Designing a minibinder against an IrrE N-terminal-like domain

We start from a minibinder of 64 residues: MTEEEKEFLELFEEKKESYGISKDAKGTLSYDEKRKLYIYEVEGKKIYYFNDFDDDQPFLMAED

It sits against a largely helical surface of our target, an IrrE N-terminal-like domain-containing protein from Alphaproteobacteria: MNLSEQWDVLTEARNSIPVPVLSLPAPLGLKFRQAFLGGDVSGMLEKDGNTFLLTVNALDPYTRQRFTVSHELGHFMLHRHLVGDGIDDDRAYRSTEVGKYHNTLIGPKEETEANKFAANLLMPRDAINRERVRLKDDVGAMASLFEVSRHAMSIRMGVPFTG

A model of the two together, with the target as the first chain:
Amino acid sequence: MNLSEQWDVLTEARNSIPVPVLSLPAPLGLKFRQAFLGGDVSGMLEKDGNTFLLTVNALDPYTRQRFTVSHELGHFMLHRHLVGDGIDDDRAYRSTEVGKYHNTLIGPKEETEANKFAANLLMPRDAINRERVRLKDDVGAMASLFEVSRHAMSIRMGVPFTG
Amino acid sequence: MTEEEKEFLELFEEKKESYGISKDAKGTLSYDEKRKLYIYEVEGKKIYYFNDFDDDQPFLMAED
């Protein structure tokens, strides 16, 4: 499956509310697992032979798992040329007894791009613009509908986050 | 050259070294009408330009 075909999978998925991001790794050709990850690791994307393995921390809240998967899909689509045997997570990299799981090529710029990709995947603008009229700009109702955090939804809607 | 093509090539120039592409490399620009995607083929790589899902900001994607 080439990038054009992978893009088609993502484009089609965005026709749903909520976008079924936890179901996307398989049709994109990635291996996927939910696992108990130690420390403050939310997820990772690793090269695994001719494909990639996406792992998400099963201990995180559901909306965080959805964001983490979407964030790692951003790295898969935008930064796969930078992903080697390193482990990318939302925390400092850690080393093991056999080596260091570290990706120095993925920096703050790439993290910003992956976060923006995740927001655009999870919260399609046409769906946001339509549903916010129907729900009268109720951020909580919108966050519940799209299955994202209230904070992520407040940012997407351009409103202050009040907690 | 359209405005989008100019934006694509400017963004590509900013990122070309991260893809391992020579500074002086020249490629072939094309457009995928079905997917609304610009493609630049250079040094055996395909660089895809699209306005993101929401057409807010362009993204580049690269494959060998």
């Amino acid at each position: 499956m080439n990038l054009s075909e992978q893009w088609d999978v993502l484009t089609e998925a965005r026709n749903s509310i909520p976008v079924p991001v936890l179901s996307l790794p398989a049709p994109l050709g990635l291996k996927f697992r939910q696992a108990f990850l130690g420390g403050d690791v939310s997820g990772m994307l690793e090269k695994d032979g001719n494909t990639f393995l996406l792992t998400v921390n099963a201990l995180d809240p559901y909306t965080r798992q959805r964001f983490t998967v979407s964030h790692e899909l951003g790295h898969f689509m935008l930064h796969r040329h930078l992903v080697g045997d390193g482990i990318d997570d939302d925390r400092a990299y850690r080393s093991t007894e056999v080596g260091k799981y570290h990706n120095t090529l993925i920096g703050p710029k790439e993290e910003t791009e992956a976060n923006k990709f995740a927001a655009n995947l999870l919260m399609p603008r046409d769906a946001i613009n339509r549903e916010r009229v129907r729900l009268k700009d109720d951020v909580g109702a919108m966050a519940s509908l799209f299955e994202v955090s209230r904070h992520a939804m407040s940012i997407r809607m351009g409103v202050p986050f009040t907690g | 050259m359209t405005e989008e093509e100019k934006e694509f090539l400017e963004l590509f120039e900013e990122k070309k070294e991260s893809y391992g592409i020579s500074k002086d490399a020249k490629g072939t620009l094309s457009y995928d009408e079905k997917r609304k995607l610009y493609i630049y083929e250079v040094e055996g790589k395909k660089i895809y330009y699209f306005n993101d899902f929401d057409d807010d900001q362009p993204f580049l994607m690269a494959e060998d």

All structures and binding outcomes here are computed predictions, not measurements.

The binder's strands lay Leu37, Tyr48, Phe50, Phe59 and Met61 over a hydrophobic patch formed by target Leu3, Trp7, Met77 and Leu78. From a binder loop, Phe53 reaches in beside that same tryptophan. Around them, binder Lys15 pairs with target Glu113, binder Arg35 with target Asp8, and binder Asp54 with target Arg14 and Arg156. Each variant makes replacements in the parent, meaning the best binder so far, and is compared with it.

1. Arg35→Lys + Glu63→Gln is predicted to be neutral. In its loop, lysine keeps the salt bridge to target Asp8, though it loses a hydrogen bond to the backbone of target Ser4. On the fourth strand, glutamine still hydrogen bonds to the backbone of target Leu3. Both seem to preserve the chemistry that matters, and the parent stays.

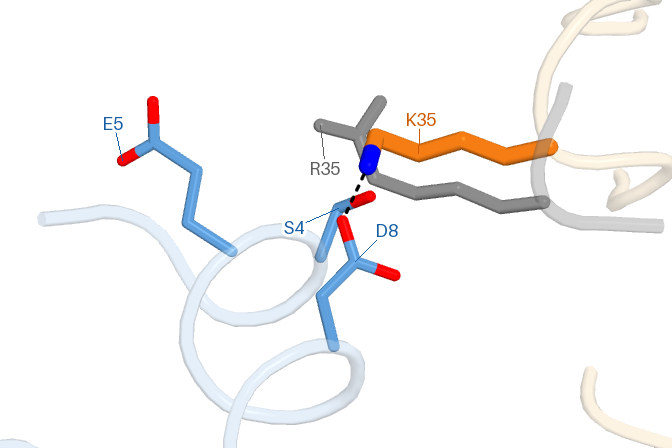
Arg35→Lys, with the old side chain in gray, the new one in orange, and target Ser4, Glu5 and Asp8 in blue. Throughout, dashed lines are the polar contacts of just the one model drawn; the discussion ignores those that don't recur across predictions.

2. Leu37→Phe is predicted to be beneficial. This second-strand position touches target Trp7 before and after, so the likely gain is in fit, with a broad aromatic ring meeting the indole better than leucine does. Elsewhere, binder Asp56 gains a salt bridge to target Arg156. This variant becomes the parent.

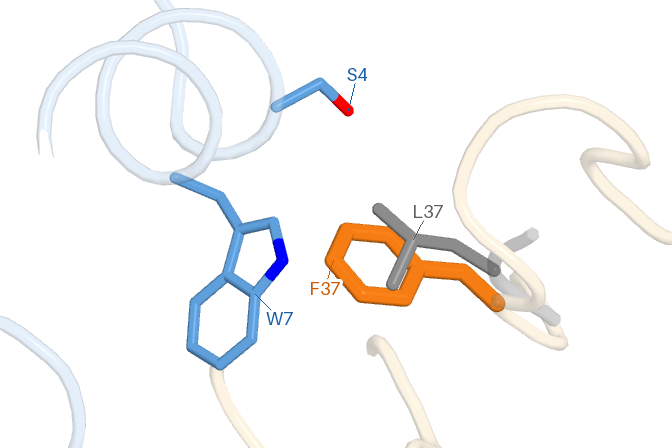
Leu37→Phe beside target Ser4 and Trp7.

3. For Phe50→Val + Ala62→Leu, the prediction is strongly beneficial. The smaller valine, on the third strand, still touches target Trp7, and binder Arg35 and Phe59 now reach that ring too. On the fourth strand, alanine only grazes the target, whereas leucine rests against target His81. Relieved crowding and added hydrophobic contact are both plausible, but we cannot separate them. We carry both replacements forward.

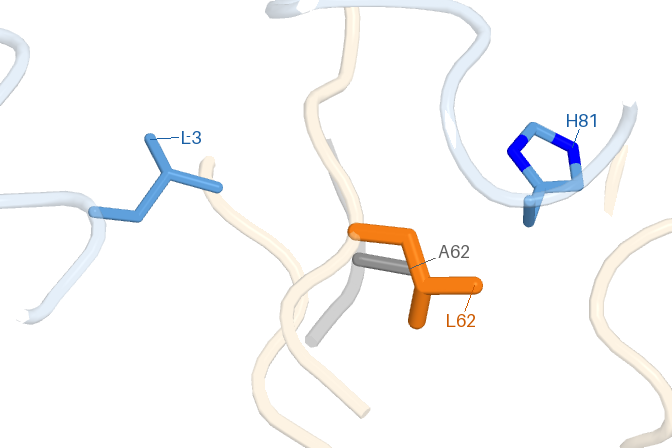
Ala62→Leu with target Leu3 and His81.

4. Arg35→Tyr is predicted to be strongly deleterious. Tyrosine remains against target Ser4 and Asp8, but gives up the salt bridge to Asp8, the hydrogen bond to the Ser4 backbone and the contact with target Trp7. Since lysine is tolerated earlier without that hydrogen bond, the missing positive charge is the likelier cause. We keep arginine.

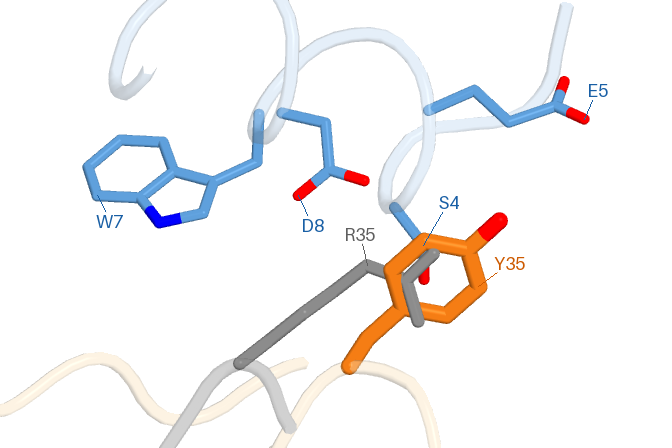
Arg35→Tyr among target Ser4, Glu5, Trp7 and Asp8.

5. With Glu63→Ile, we get a strongly deleterious prediction. Isoleucine's side chain cannot hydrogen bond to the backbone of target Leu3, and the pose shifts. The new residue moves to target Arg80 and His81, while binder Leu62 meets target Leu3, Trp7 and Met77. A polar side chain here may hold the strand in place, and glutamate stays.

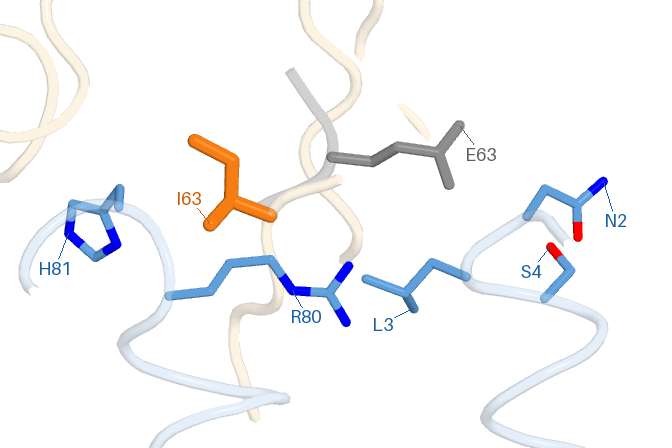
Glu63→Ile with target Asn2, Leu3, Ser4, Arg80 and His81.

6. Phe53→Pro + Asp54→Glu is predicted to be strongly deleterious. Phenylalanine lies among target Trp7, Arg14, Phe117 and Asn120, while proline finds no lasting contact. Glutamate loses aspartate's salt bridges and sits near a like charge, target Asp126. Binder Asp55 and Asp56 form new salt bridges, apparently without making up the difference. Either replacement could be responsible, and we keep neither.

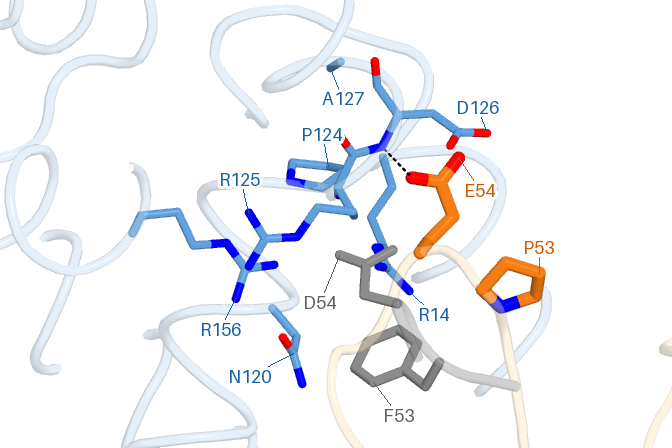
Phe53→Pro + Asp54→Glu, with target residues including Arg14, Asn120, Arg125, Asp126 and Arg156.

7. The pair Asp54→Asn + Gln57→Thr is predicted to be beneficial. Asparagine gives up the salt bridges to target Arg14 and Arg156, but hydrogen bonds to target Asn120 and touches target Lys116. Threonine leans on that lysine, where glutamine makes a hydrogen bond. Binder Asp55 takes over the pairing with target Arg156, so the loop may simply share out its contacts better. Both replacements enter the parent.

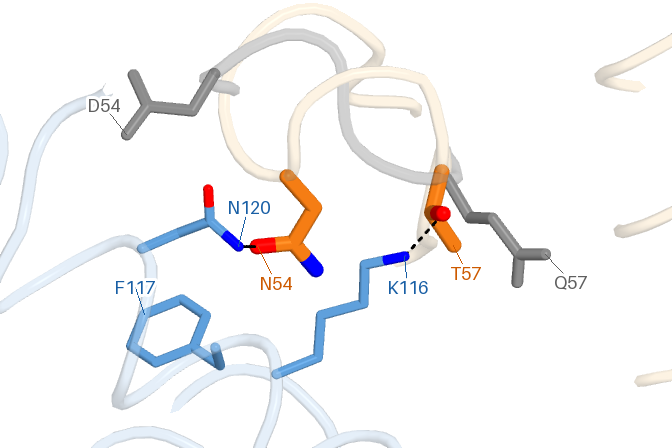
Asp54→Asn + Gln57→Thr near target Lys116, Phe117 and Asn120, with the old binder laid onto the new pose.

8. Leu60→Ile is predicted to be deleterious. Either side chain at this fourth-strand position only brushes target Leu78, so the contacts do not explain the result. Leucine stays.

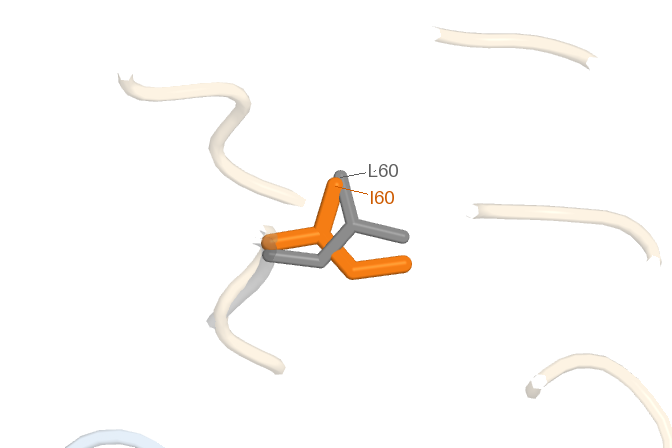
Leu60→Ile, with no target residue close enough to be drawn.

9. For Phe37→Met + Met61→Val, the predicted effect is strongly deleterious. In the parent, both positions touch target Trp7, and binder Met61 also reaches target Leu3 and Met77. The variant cannot be placed reliably on the target, so we have no new contacts to read. Losing a ring and shortening a side chain may together undermine the hydrophobic center. The parent stands.

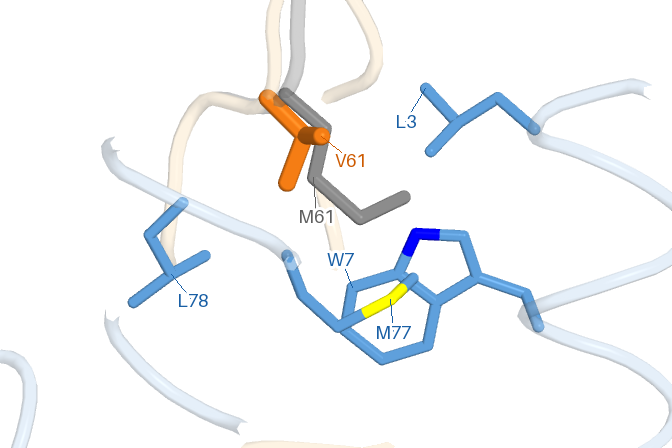
Met61→Val with target Leu3, Trp7, Met77 and Leu78.

10. Val50→Gln + Phe53→Ser is predicted to be deleterious. Glutamine maintains contact with target Trp7, but serine leaves the site formed by target Trp7, Arg14, Phe117, Asn120 and Leu121. Binder Asn54 also trades its hydrogen bond to target Asn120 for new ones elsewhere. The vacated site is a plausible cause, though a polar glutamine in the hydrophobic patch may contribute. Neither is retained.

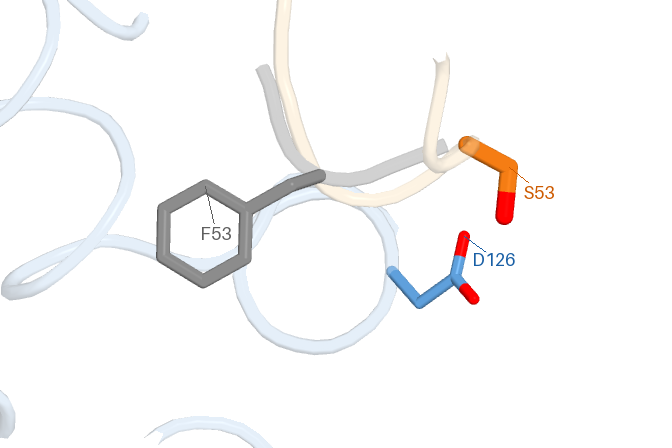
Phe53→Ser near target Asp126, with the old binder laid onto the new pose.

11. The prediction for Phe37→Ile + Glu63→Asn is deleterious. Isoleucine scarcely reaches target Trp7, and asparagine, although still against target Leu3, lacks the hydrogen bond to its backbone. Two contacts weaken at once, so either could account for the result. We stay with the parent.

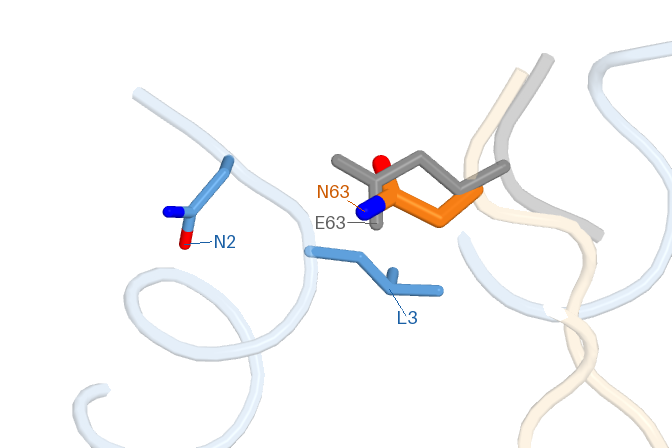
Glu63→Asn beside target Asn2 and Leu3.

12. Phe53→Met is predicted to be deleterious. Methionine is hydrophobic, yet it never settles into the site between target Trp7 and Phe117, and binder Asn54 loses its hold on target Asn120. Here the position is tested alone, and the result suggests that a rigid ring both fills the site and steadies the loop. We keep phenylalanine.

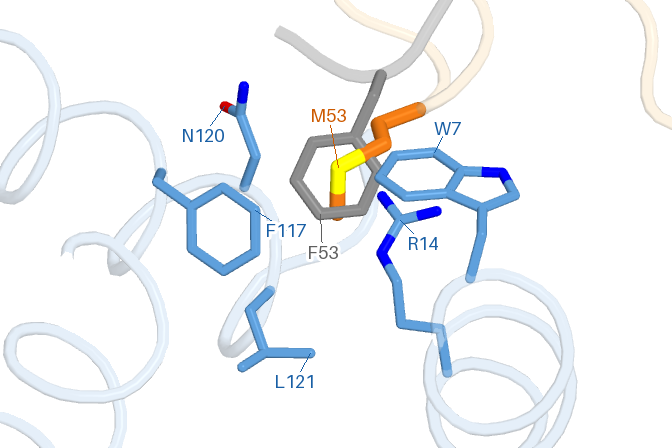
Phe53→Met with target Trp7, Arg14, Phe117, Asn120 and Leu121.

13. Ser18→Tyr comes out neutral in the prediction. On the binder's first helix, serine hardly meets target His81, whereas tyrosine lies against target His81 and Leu82 and hydrogen bonds to target Glu110. So added contacts need not improve a design, and the parent is unchanged.

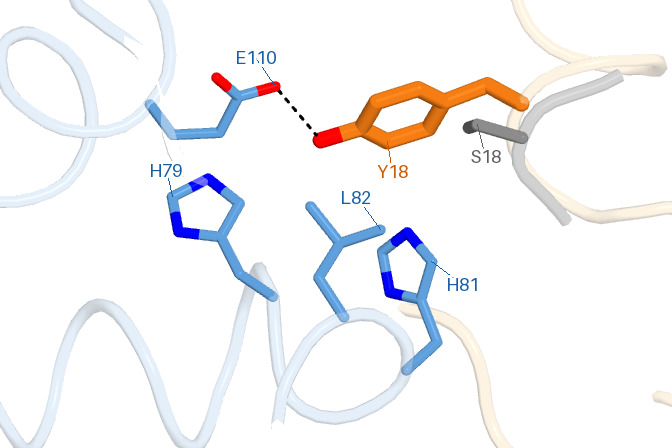
Ser18→Tyr with target His79, His81, Leu82 and Glu110.

14. Glu63→Asp is predicted to be neutral. The shorter acid still touches target Leu3 and hydrogen bonds to its backbone. This fits the idea that the bond matters more than the exact side chain making it. Glutamate remains in the parent.

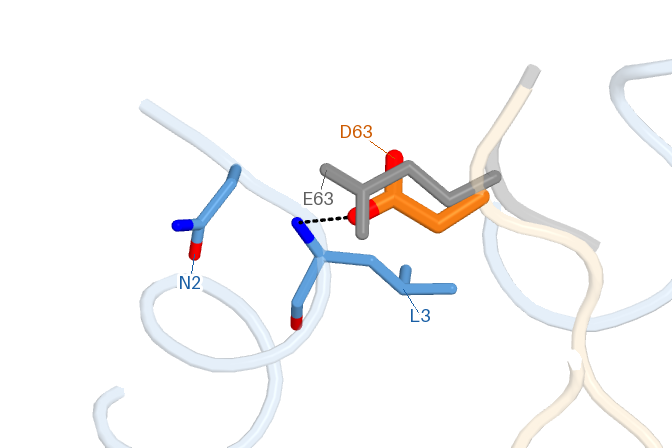
Glu63→Asp beside target Asn2 and Leu3.

15. Together, Tyr19→Arg + Phe37→Tyr are predicted to be strongly deleterious. Arginine, on the first helix, stays against target His81 and adds a hydrogen bond to it. The new tyrosine stays against target Trp7 and hydrogen bonds to target Ser4. However, binder Glu63 loses its bond to the backbone of target Leu3. That loss, or the cost of taking polar groups out of water, may outweigh the gains. Neither replacement goes forward.

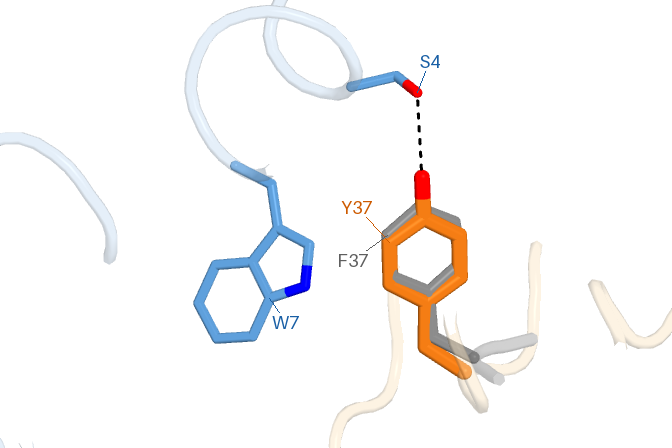
Phe37→Tyr beside target Ser4 and Trp7.

16. Arg35→Glu + Phe53→Tyr is predicted to be strongly deleterious. No dependable pose emerges, so we reason from the parent's contacts. Glutamate would face target Asp8 with a like charge, and tyrosine would bring a hydroxyl into the largely hydrophobic site by target Phe117 and Leu121. We cannot divide the effect between them, and the parent stays.

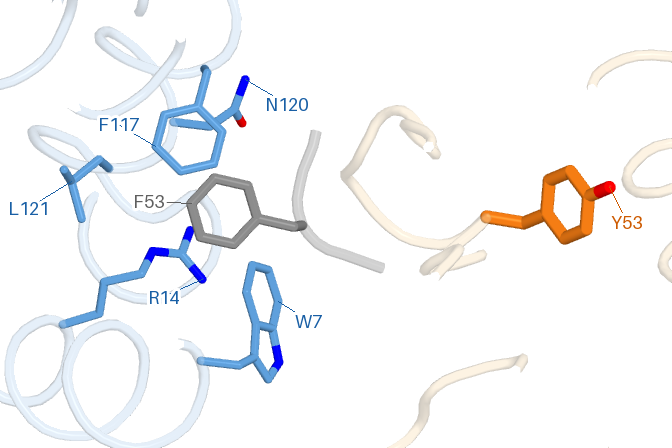
Phe53→Tyr with target Trp7, Arg14, Phe117, Asn120 and Leu121, the variant laid onto the earlier design's pose.

The best design overall is variant 7, which carries Leu37→Phe + Phe50→Val + Asp54→Asn + Gln57→Thr + Ala62→Leu. It is predicted to be far better than the start, and its interface is modelled with confidence.

Here is its sequence: MTEEEKEFLELFEEKKESYGISKDAKGTLSYDEKRKFYIYEVEGKKIYYVNDFNDDTPFLMLED

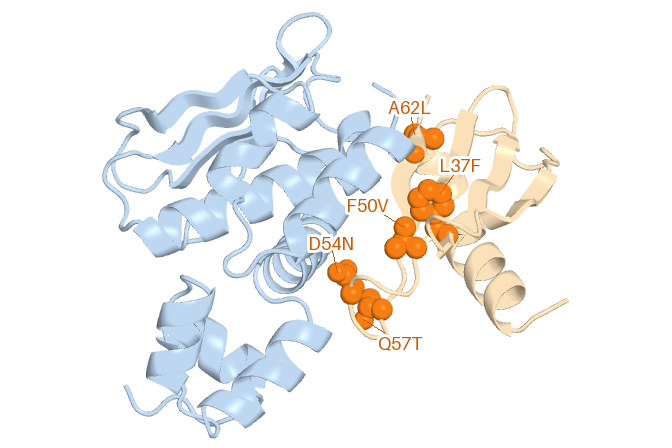
The whole final complex, with the target pale blue, the binder pale orange, and side chains that differ from the start as orange spheres.

So what does this target want? The predictions favor hydrophobic cover for target Trp7 and its neighbors. On the binder, the clearest preferences are phenylalanine at positions 37 and 53, each supported by a single replacement. Binder Val50, Phe59 and Met61 complete that cover, and binder Leu62 extends it to target His81, although Val50 and Leu62 are supported only as a pair.

Around this center, the predictions favor a positive side chain at binder position 35, facing target Asp8, and a hydrogen bond acceptor at binder position 63 that reaches the backbone of target Leu3. In the binder loop, they favor the uncharged polar pair Asn54 and Thr57 near target Lys116 and Asn120, with binder Asp55 meeting target Arg125 and Arg156.

They argue against removing either key phenylalanine ring, losing the positive charge at binder position 35, or putting isoleucine at binder position 60 or 63. Tyrosine in place of either ring also deserves caution, though it appears only alongside other replacements.